Scientist: The target is a serine acetyltransferase from Pseudomonadota, or possibly one domain of it: MGATFLARLITDIAHSRTGIDIHPGAQIGGSFFIDHGTGVFIGETTVIGERVRLYQAVTLGARSLPSDAQGALIKGNRRHPISETDIVIYAGATVLGRVTIGRGSSIGGNVWLTHDVPPGSAIPQAHSRTTGRNE

The starting binder is an 82-residue miniprotein: QNHFFFFFESKNKRSNAILLFYIIKYFSKHDKSKKFRRLLKLIEKIFKKNPNIFDDDDDDDDDDELKKLIKEAQKLYKEIQQ

The two are predicted to dock like this:
């Protein structure tokens, strides 16, 4: 288990020193870019295609695991997002669960995304509720 | 604006750790801590001696020298955190 331990050690050092938390189990395609990087989380079963760009504080995480009839959590192996190719995920976006972001899509900043995104989608950035009023 | 460009295909689950190591070195290029620089050199030594360390399986688990270097890195990291 030496190689697995070394990978986790390096991951821990990176998280502590840079704020970038990429699980060693994640599969990341070529030409991957992280811009500003601080606060990025990429979970264990994440799959990232080619030419994907992430900005700071992006989370590619798991949703709550489903429960069985006794209320115990059902643990699954594939629980993190799939990002296809040519994707940009802007700062602060949170993508949770085994959802697919279709190729060529852009995910706007600070959105909360828990469902599949068709190819070529442009999800706009999230807005503060204060612009919606206080009445 | 700090930009990181990675041209890396991660075919093995653990091989993105190589990517992370180069991120660590970039963010730490001005860190003058002797212990931390020793840690980075030790990890580089491990990679140089074992260029395929993250390839498909862990048959190198029988390599006692590799195990000693990894344990030395762990010990050094724990000392840095204290």
């Amino acid at each position: 288990m030496g190689a697995t331990f070394l990978a986790r050690l390096i991951t821990d050092i990176a998280h502590s020193r840079t704020g970038i938390d990429i699980h060693p189990g994640a599969q990341i395609g070529g030409s991957f870019f992280i811009d500003h990087g601080t606060g990025v989380f990429i979970g264990e079963t994440t799959v990232i295609g080619e030419r994907v760009r992430l900005y700071q504080a992006v989370t590619l995480g798991a949703r709550s695991l489903p429960s069985d009839a006794q209320g115990a959590l059902i643990k699954g192996n594939r629980r993190h997002p799939i990002s296809e190719t040519d994707i940009v995920i802007y700062a602060g976006a949170t993508v949770l669960g085994r959802v697919t972001i279709g190729r060529g899509s852009s995910i706007g900043g600070n959105v909360w995304l828990t469902h599949d995104v068709p190819p070529g989608s442009a999800i706009p950035q999230a807005h503060s509720r204060t612009t919606g009023r206080n009445e | 604006q700090n930009h990181f460009f990675f041209f890396f295909e991660s075919k093995n689950k653990r091989s993105n750790a190589i990517l992370l190591f180069y991120i660590i070195k970039y963010f730490s290029k001005h860190d003058k801590s002797k212990k931390f620089r020793r840690l980075l050199k030790l990890i580089e030594k491990i990679f140089k001696k074992n260029p395929n360390i993250f390839d498909d399986d862990d048959d190198d688990d029988d390599d006692d020298e590799l195990k000693k270097l990894i344990k030395e890195a762990q010990k050094l990291y724990k000392e840095i955190q204290q």

Where does it sit?

Colleague: The binder's opening strand pairs with the target's strand around Phe32 to Ile34, while its helices lie against a largely hydrophobic target helix running from Gly2 to Thr18. All the structures and binding effects here are computed predictions; none is a laboratory measurement.

Scientist: Evaluate the effect of F36M on the binder's affinity.

Colleague: Predicted affinity decreases. Phe36, in the binder's second helix, rests against the target's Ile13 and Arg17, whereas methionine reaches only Arg17. The broad ring probably covers this patch better than a flexible chain. The starting sequence remains the working design.

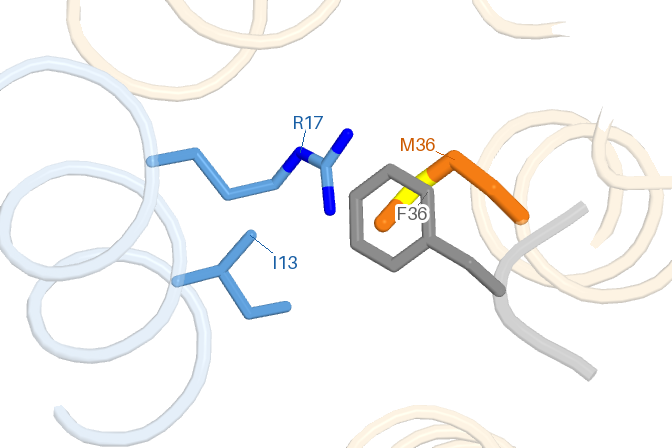
F36M beside target Ile13 and Arg17, with the old side chain in gray, the new one in orange and target residues in blue. Throughout, dashed lines are the polar contacts of just the one model drawn; only those that persist from model to model count as bonds in the text.

Scientist: If we introduce F6L/R14L, should we expect an improvement?

Colleague: No, expect no meaningful change. In the binder's strand, Leu6 touches target Ser31 but lacks the backbone hydrogen bond Phe6 makes with target Phe32. In the first helix, Leu14 gives up arginine's hydrogen bond to target Thr4, yet still lies against Thr4 and Ala7 and keeps the backbone bond to Pro24. The individual effects could be small or could cancel. Neither mutation is kept.

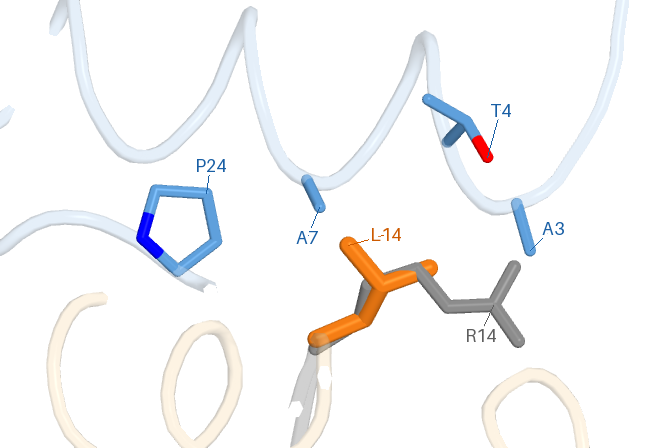
R14L with target Ala3, Thr4, Ala7 and Pro24.

Scientist: Does F21M make this a better or a worse binder?

Colleague: A better one, by prediction. Phe21, in the binder's first helix, only grazes target Ile10, while methionine settles against it, perhaps because a flexible chain fits where a rigid ring cannot. The binder's strand also gains contacts with target Ser31, although the first helix loses some elsewhere, so the benefit may not be purely local. F21M enters the working design.

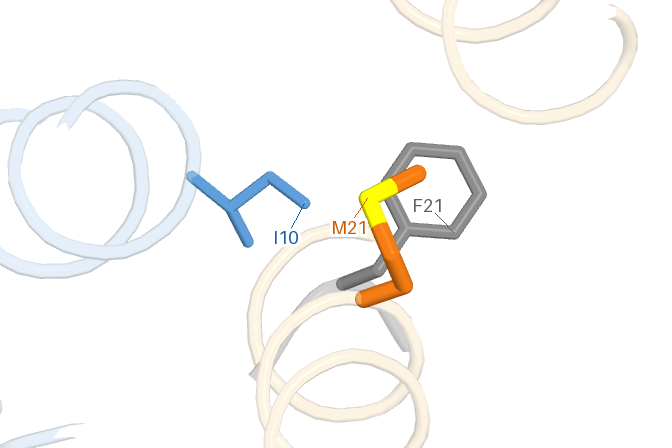
F21M next to target Ile10.

Scientist: After F8S, how well does it bind?

Colleague: The prediction is better than before. Position 8 lies in the loop after the binder's strand, and either residue merely brushes target Gly29 and Gly30. Far away, binder Tyr77 shifts its hydrogen bond from the backbone of target Asp12 to the side chain. These contacts don't explain the gain, though a small polar residue may suit a loop where a ring has little to cover. F8S is carried forward.

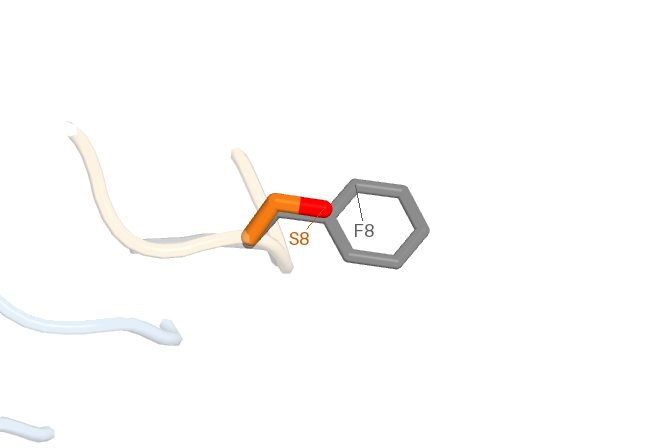
F8S, with no target residue near enough to be drawn.

Scientist: Evaluate the effect of I24V.

Colleague: Predicted affinity falls sharply. Valine, in the binder's first helix, still touches target Ile13 and Ala14, as isoleucine does. Elsewhere, binder His3 loses its packing against target Asp35, and Tyr77's hydrogen bond returns to the target backbone. That hardly accounts for so large a drop, but being one carbon shorter may leave the hydrophobic interface less well filled. Ile24 stays.

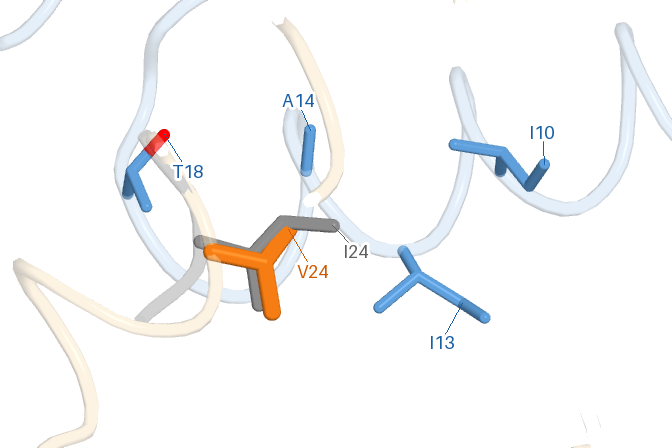
I24V among target Ile10, Ile13, Ala14 and Thr18.

Scientist: Should we expect S8D/Y77L to improve the binder?

Colleague: No, expect a steep decline. The complex can no longer be modelled with confidence, so there are no new contacts to read. Tyr77, in the binder's third helix, covers target Leu9, Asp12 and Ile13 and hydrogen-bonds to Asp12. Leucine has less reach and no hydroxyl, while aspartate adds a charge to the binder's loop beside its own Glu9. Either could be responsible, and both are dropped.

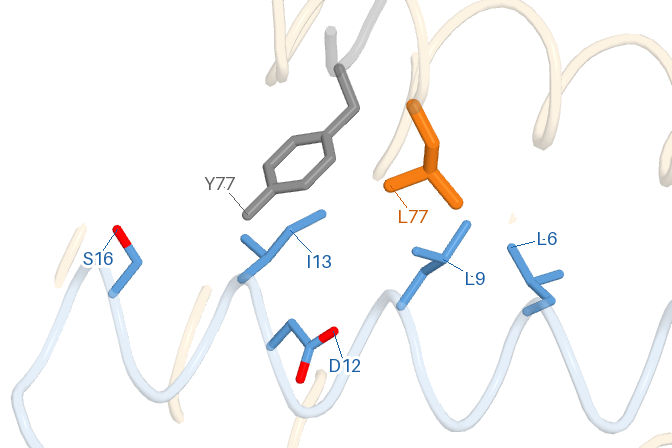
Y77L with target Leu6, Leu9, Asp12, Ile13 and Ser16.

Scientist: Is the binder better or worse with E9Y/F36H?

Colleague: Much worse in the prediction, again with no reliable placement on the target. Binder Glu9 normally lies against target Gly29, and Phe36 against target Ile13 and Arg17. Histidine's smaller, polar ring may cover that patch poorly, which would agree with F36M, but the bulky tyrosine in the loop could matter as much. The working design is unchanged.

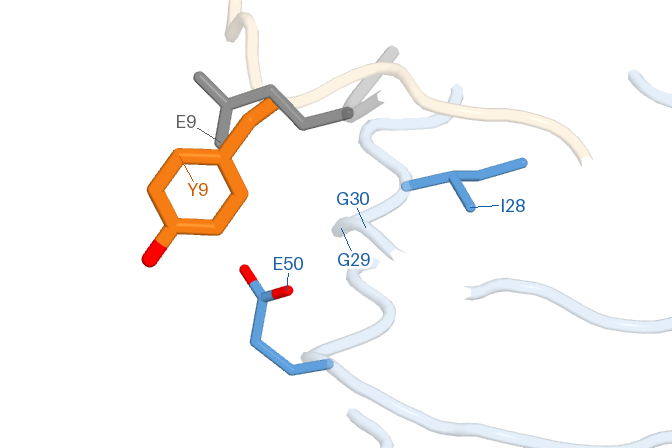
E9Y near target Ile28, Gly29, Gly30 and Glu50.

Scientist: How well does it bind after F7E/Y77W?

Colleague: Better than before, as modelled. Binder Glu7 keeps the backbone hydrogen bond that Phe7 makes with target Ser31, a bond that needs no ring. Trp77 gives up tyrosine's contact and hydrogen bond with target Asp12, but retains Leu9 and Ile13 and reaches Ser16. Binder Gln74 also comes away from target Phe5. Wider aromatic coverage of the helix may help, as may a more polar loop, and the credit can't be divided. Both mutations join the working design.

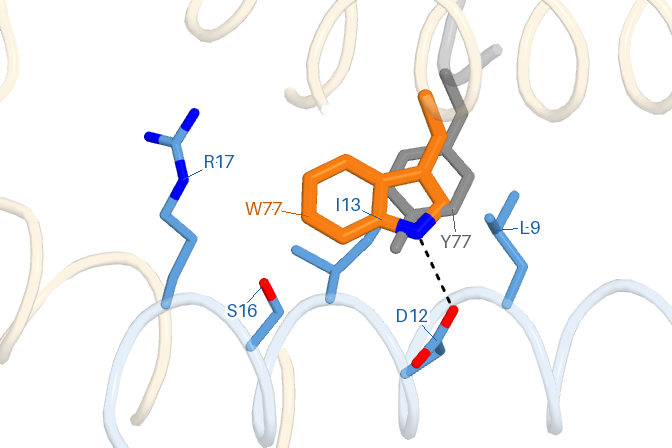
Y77W with target Leu9, Asp12, Ile13, Ser16 and Arg17.

Scientist: What does Q1L/F6E do to affinity?

Colleague: Computed affinity drops heavily. At the binder's tip, Gln1 has no stable partner, and leucine only skims target Asp35 and His36. Phe6 makes backbone hydrogen bonds with target Ser31 and Phe32, which vanish with glutamate, and neighboring binder Phe4 and Phe5 lose packing too. Glutamate favors strands less than phenylalanine does and may loosen the pairing, though it isn't tested alone. Neither mutation is adopted.

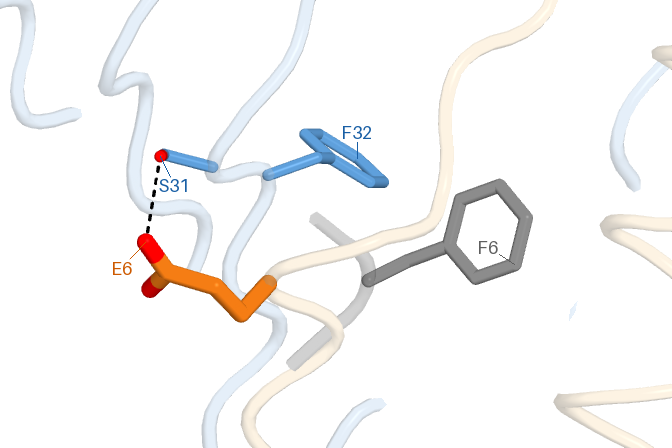
F6E opposite target Ser31 and Phe32.

Scientist: If we introduce F4T, should the binder improve?

Colleague: No, expect a large decline. Threonine preserves the backbone hydrogen bond from the binder's strand to target Ile34, but loses the ring's packing against that residue. Binder Lys11 also slips off target Gln27 and Ile28. Threonine is comfortable in strands, so the likely lesson is that this position needs hydrophobic bulk as well as backbone pairing. Phe4 is retained.

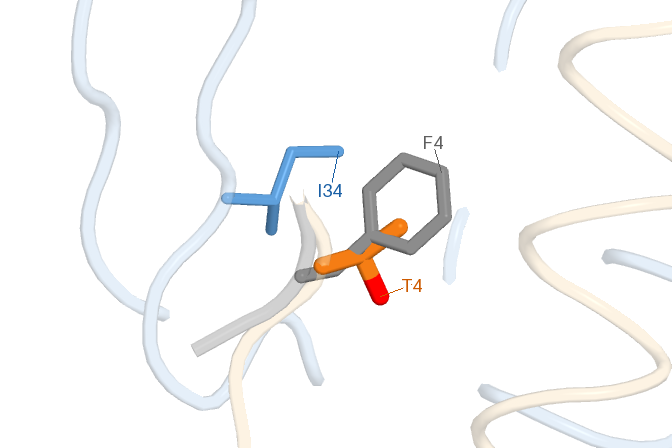
F4T beside target Ile34.

Scientist: Does L19E give a better or a worse binder?

Colleague: A far worse one, the prediction says. Leu19, in the binder's first helix, only lightly touches target Ile28, and glutamate makes no lasting contact. The strand rearranges: binder Phe6 gains packing against target Ile28 and Phe32, but both Phe6 and Glu7 lose their backbone bonds to target Ser31, and Phe4 stops packing against target Ile34. A charge in these nonpolar surroundings may disturb the way helix and strand sit together. We keep Leu19.

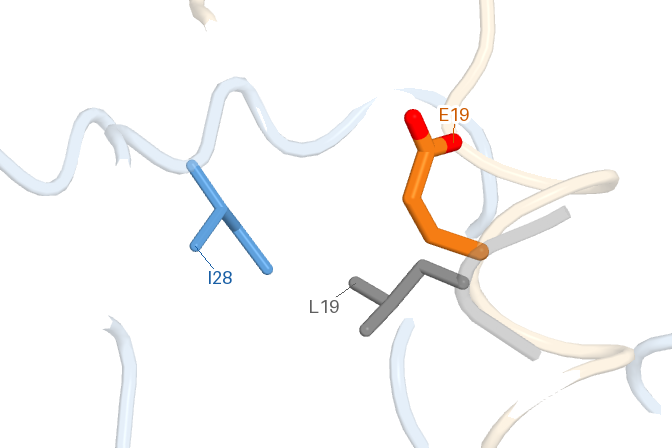
L19E near target Ile28.

Scientist: After A73E, how well does it bind?

Colleague: Less well, according to the prediction. Ala73, in the binder's third helix, is only just in reach of target Leu9, and glutamate presses against it. The added contact is evidently no benefit, perhaps because the longer side chain crowds the helices or brings a charge up to a hydrophobic surface. The mutation is set aside.

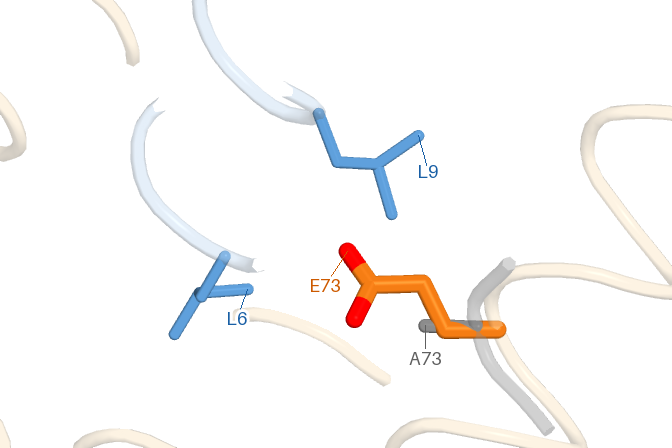
A73E with target Leu6 and Leu9.

Scientist: Evaluate the effect of L19D.

Colleague: Predicted affinity decreases greatly. Like glutamate, aspartate loses leucine's slight contact with target Ile28, and the backbone bonds from binder Phe6 and Glu7 to target Ser31 disappear again. New hydrogen bonds from binder Ser8 and Ser15 to the target's backbone don't compensate. That both acids behave alike suggests leucine supports the interface more than its direct contact implies, so it stays.

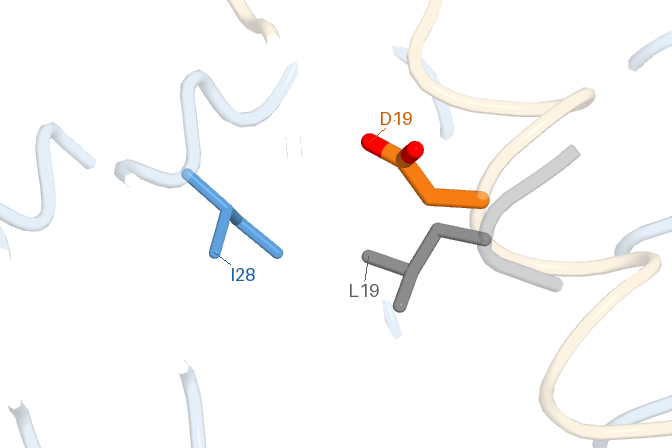
L19D near target Ile28.

Scientist: Would E9M be expected to improve things?

Colleague: No, expect a severe decline. Methionine doesn't hold glutamate's contact with target Gly29. Next door, binder Ser10 loses its backbone bond to target Ile28, and along the strand His3 loses its hydrogen bond to target Asp35 and Phe4 its packing against target Ile34. Glutamate may help position this loop, and the strand with it. The working design keeps Glu9.

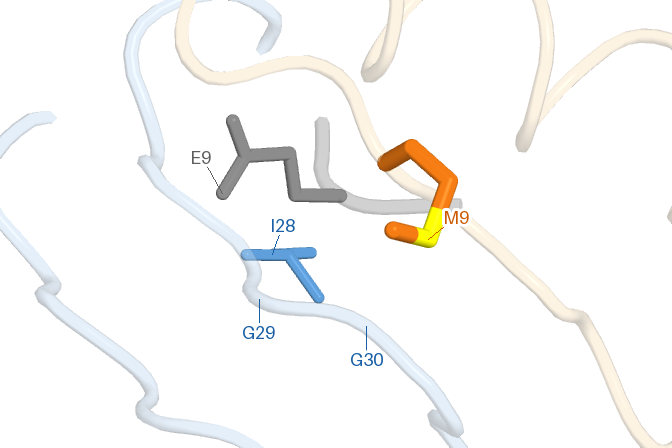
E9M with target Ile28, Gly29 and Gly30.

Scientist: And is E9R a better or a worse binder?

Colleague: Predicted to be worse, though by less than E9M. Arginine keeps the contact with target Gly29 and adds a salt bridge to target Glu50, which looks attractive. However, binder Lys11 leaves target Gln27 and Ile28, and binder Phe27 leaves target His36. An exposed salt bridge often contributes little, and here it may not repay the disturbance of replacing glutamate. E9R is not taken up.

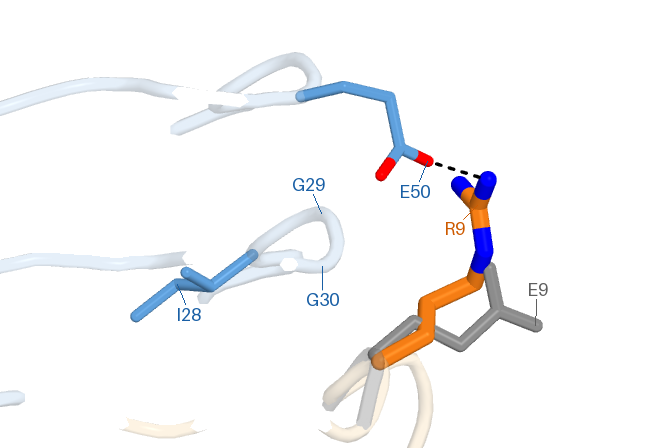
E9R with target Ile28, Gly29, Gly30 and Glu50.

Scientist: How well does it bind with A73I?

Colleague: Less well than before, in the model. Isoleucine makes fuller contact with target Leu9 than alanine does, and binder Ile70 and Gln74 now touch target Phe5, so the contacts alone don't explain the decline. Since a charged and a hydrophobic replacement both do worse, I infer that size matters here, or that alanine's strong preference for helices does. Ala73 remains.

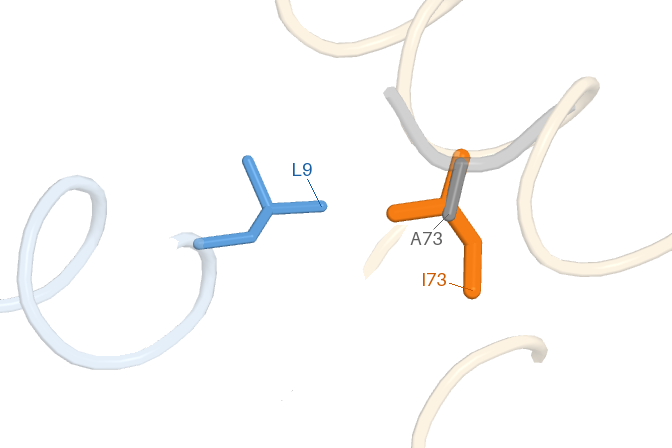
A73I against target Leu9.

Scientist: Assess the effect of S28L on affinity.

Colleague: No discernible effect is predicted. Ser28, in the binder's first helix, scarcely meets target Arg17 and Thr18, while leucine rests against both. This spot is at the polar end of the target's helix, where extra hydrophobic contact may earn little. The working design stays as it is.

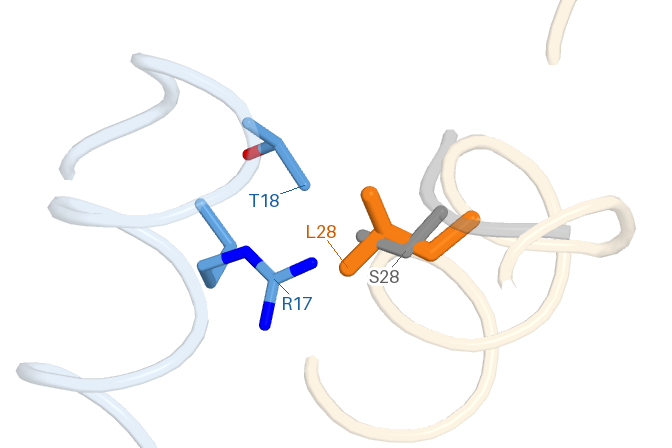
S28L beside target Arg17 and Thr18.

Scientist: If we introduce N16T, should we expect an improvement?

Colleague: No, expect a decline. Asn16, in the binder's first helix, lies against target Pro24 and hydrogen-bonds to the backbone of Pro24 and Ala26. Threonine keeps the packing and the bond to Ala26 but loses the bond to Pro24. Binder Leu20 and Phe27 also lose touch with target Thr11 and His36, respectively. Asparagine's amide seems to match this loop's exposed backbone better than a short hydroxyl does, and Asn16 is kept.

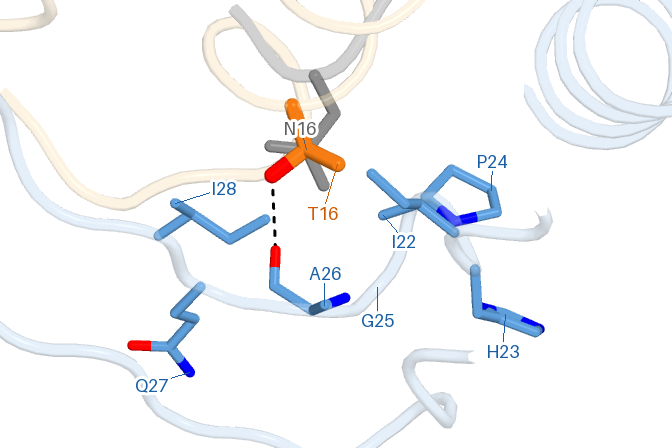
N16T alongside the target loop from Ile22 to Ile28, including Pro24 and Ala26.

Scientist: Which design is best overall?

Colleague: The one carrying F7E/F8S/F21M/Y77W. It is predicted to bind far better than the start, with a confidently modelled interface: QNHFFFESESKNKRSNAILLMYIIKYFSKHDKSKKFRRLLKLIEKIFKKNPNIFDDDDDDDDDDELKKLIKEAQKLWKEIQQ

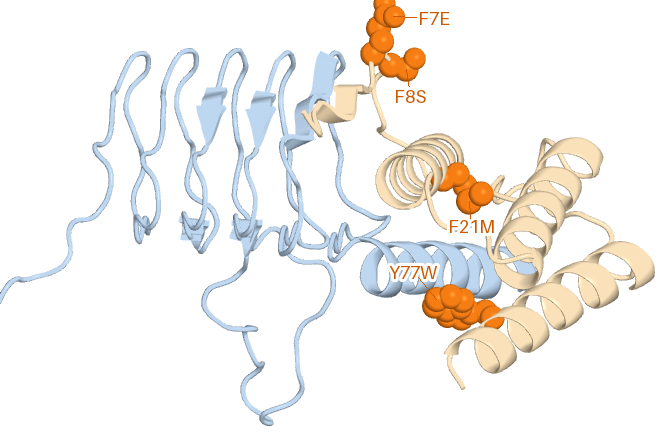
The whole final complex, with the target in pale blue, the binder in pale orange and side chains that differ from the start as orange spheres.

Scientist: So what does this target want from a binder?

Colleague: The predictions favor a strand that pairs with target Ser31 to His36, with a large hydrophobic residue at binder position 4 against target Ile34 and, less certainly, a nonpolar one at 6. In the binder's following loop they favor serine at 8 and glutamate at 9, and accept glutamate at 7. Binder Asn16 supplies an amide for the backbone of target Pro24 and Ala26.

Against the target's helix they favor well-fitted hydrophobic side chains: binder Met21 on Ile10, Ile24 on Ile13 and Ala14, and Phe36 on Ile13 and Arg17. A large aromatic at binder position 77 appears to suit target Leu9 and Ile13, although it is never changed alone.

They disfavor acids at binder position 19, shortening Ile24, removing the rings at 4 and 36, and enlarging Ala73. Added contact is not enough in itself: neither the salt bridge from binder position 9 nor the extra packing at 28 or 73 improves predicted binding.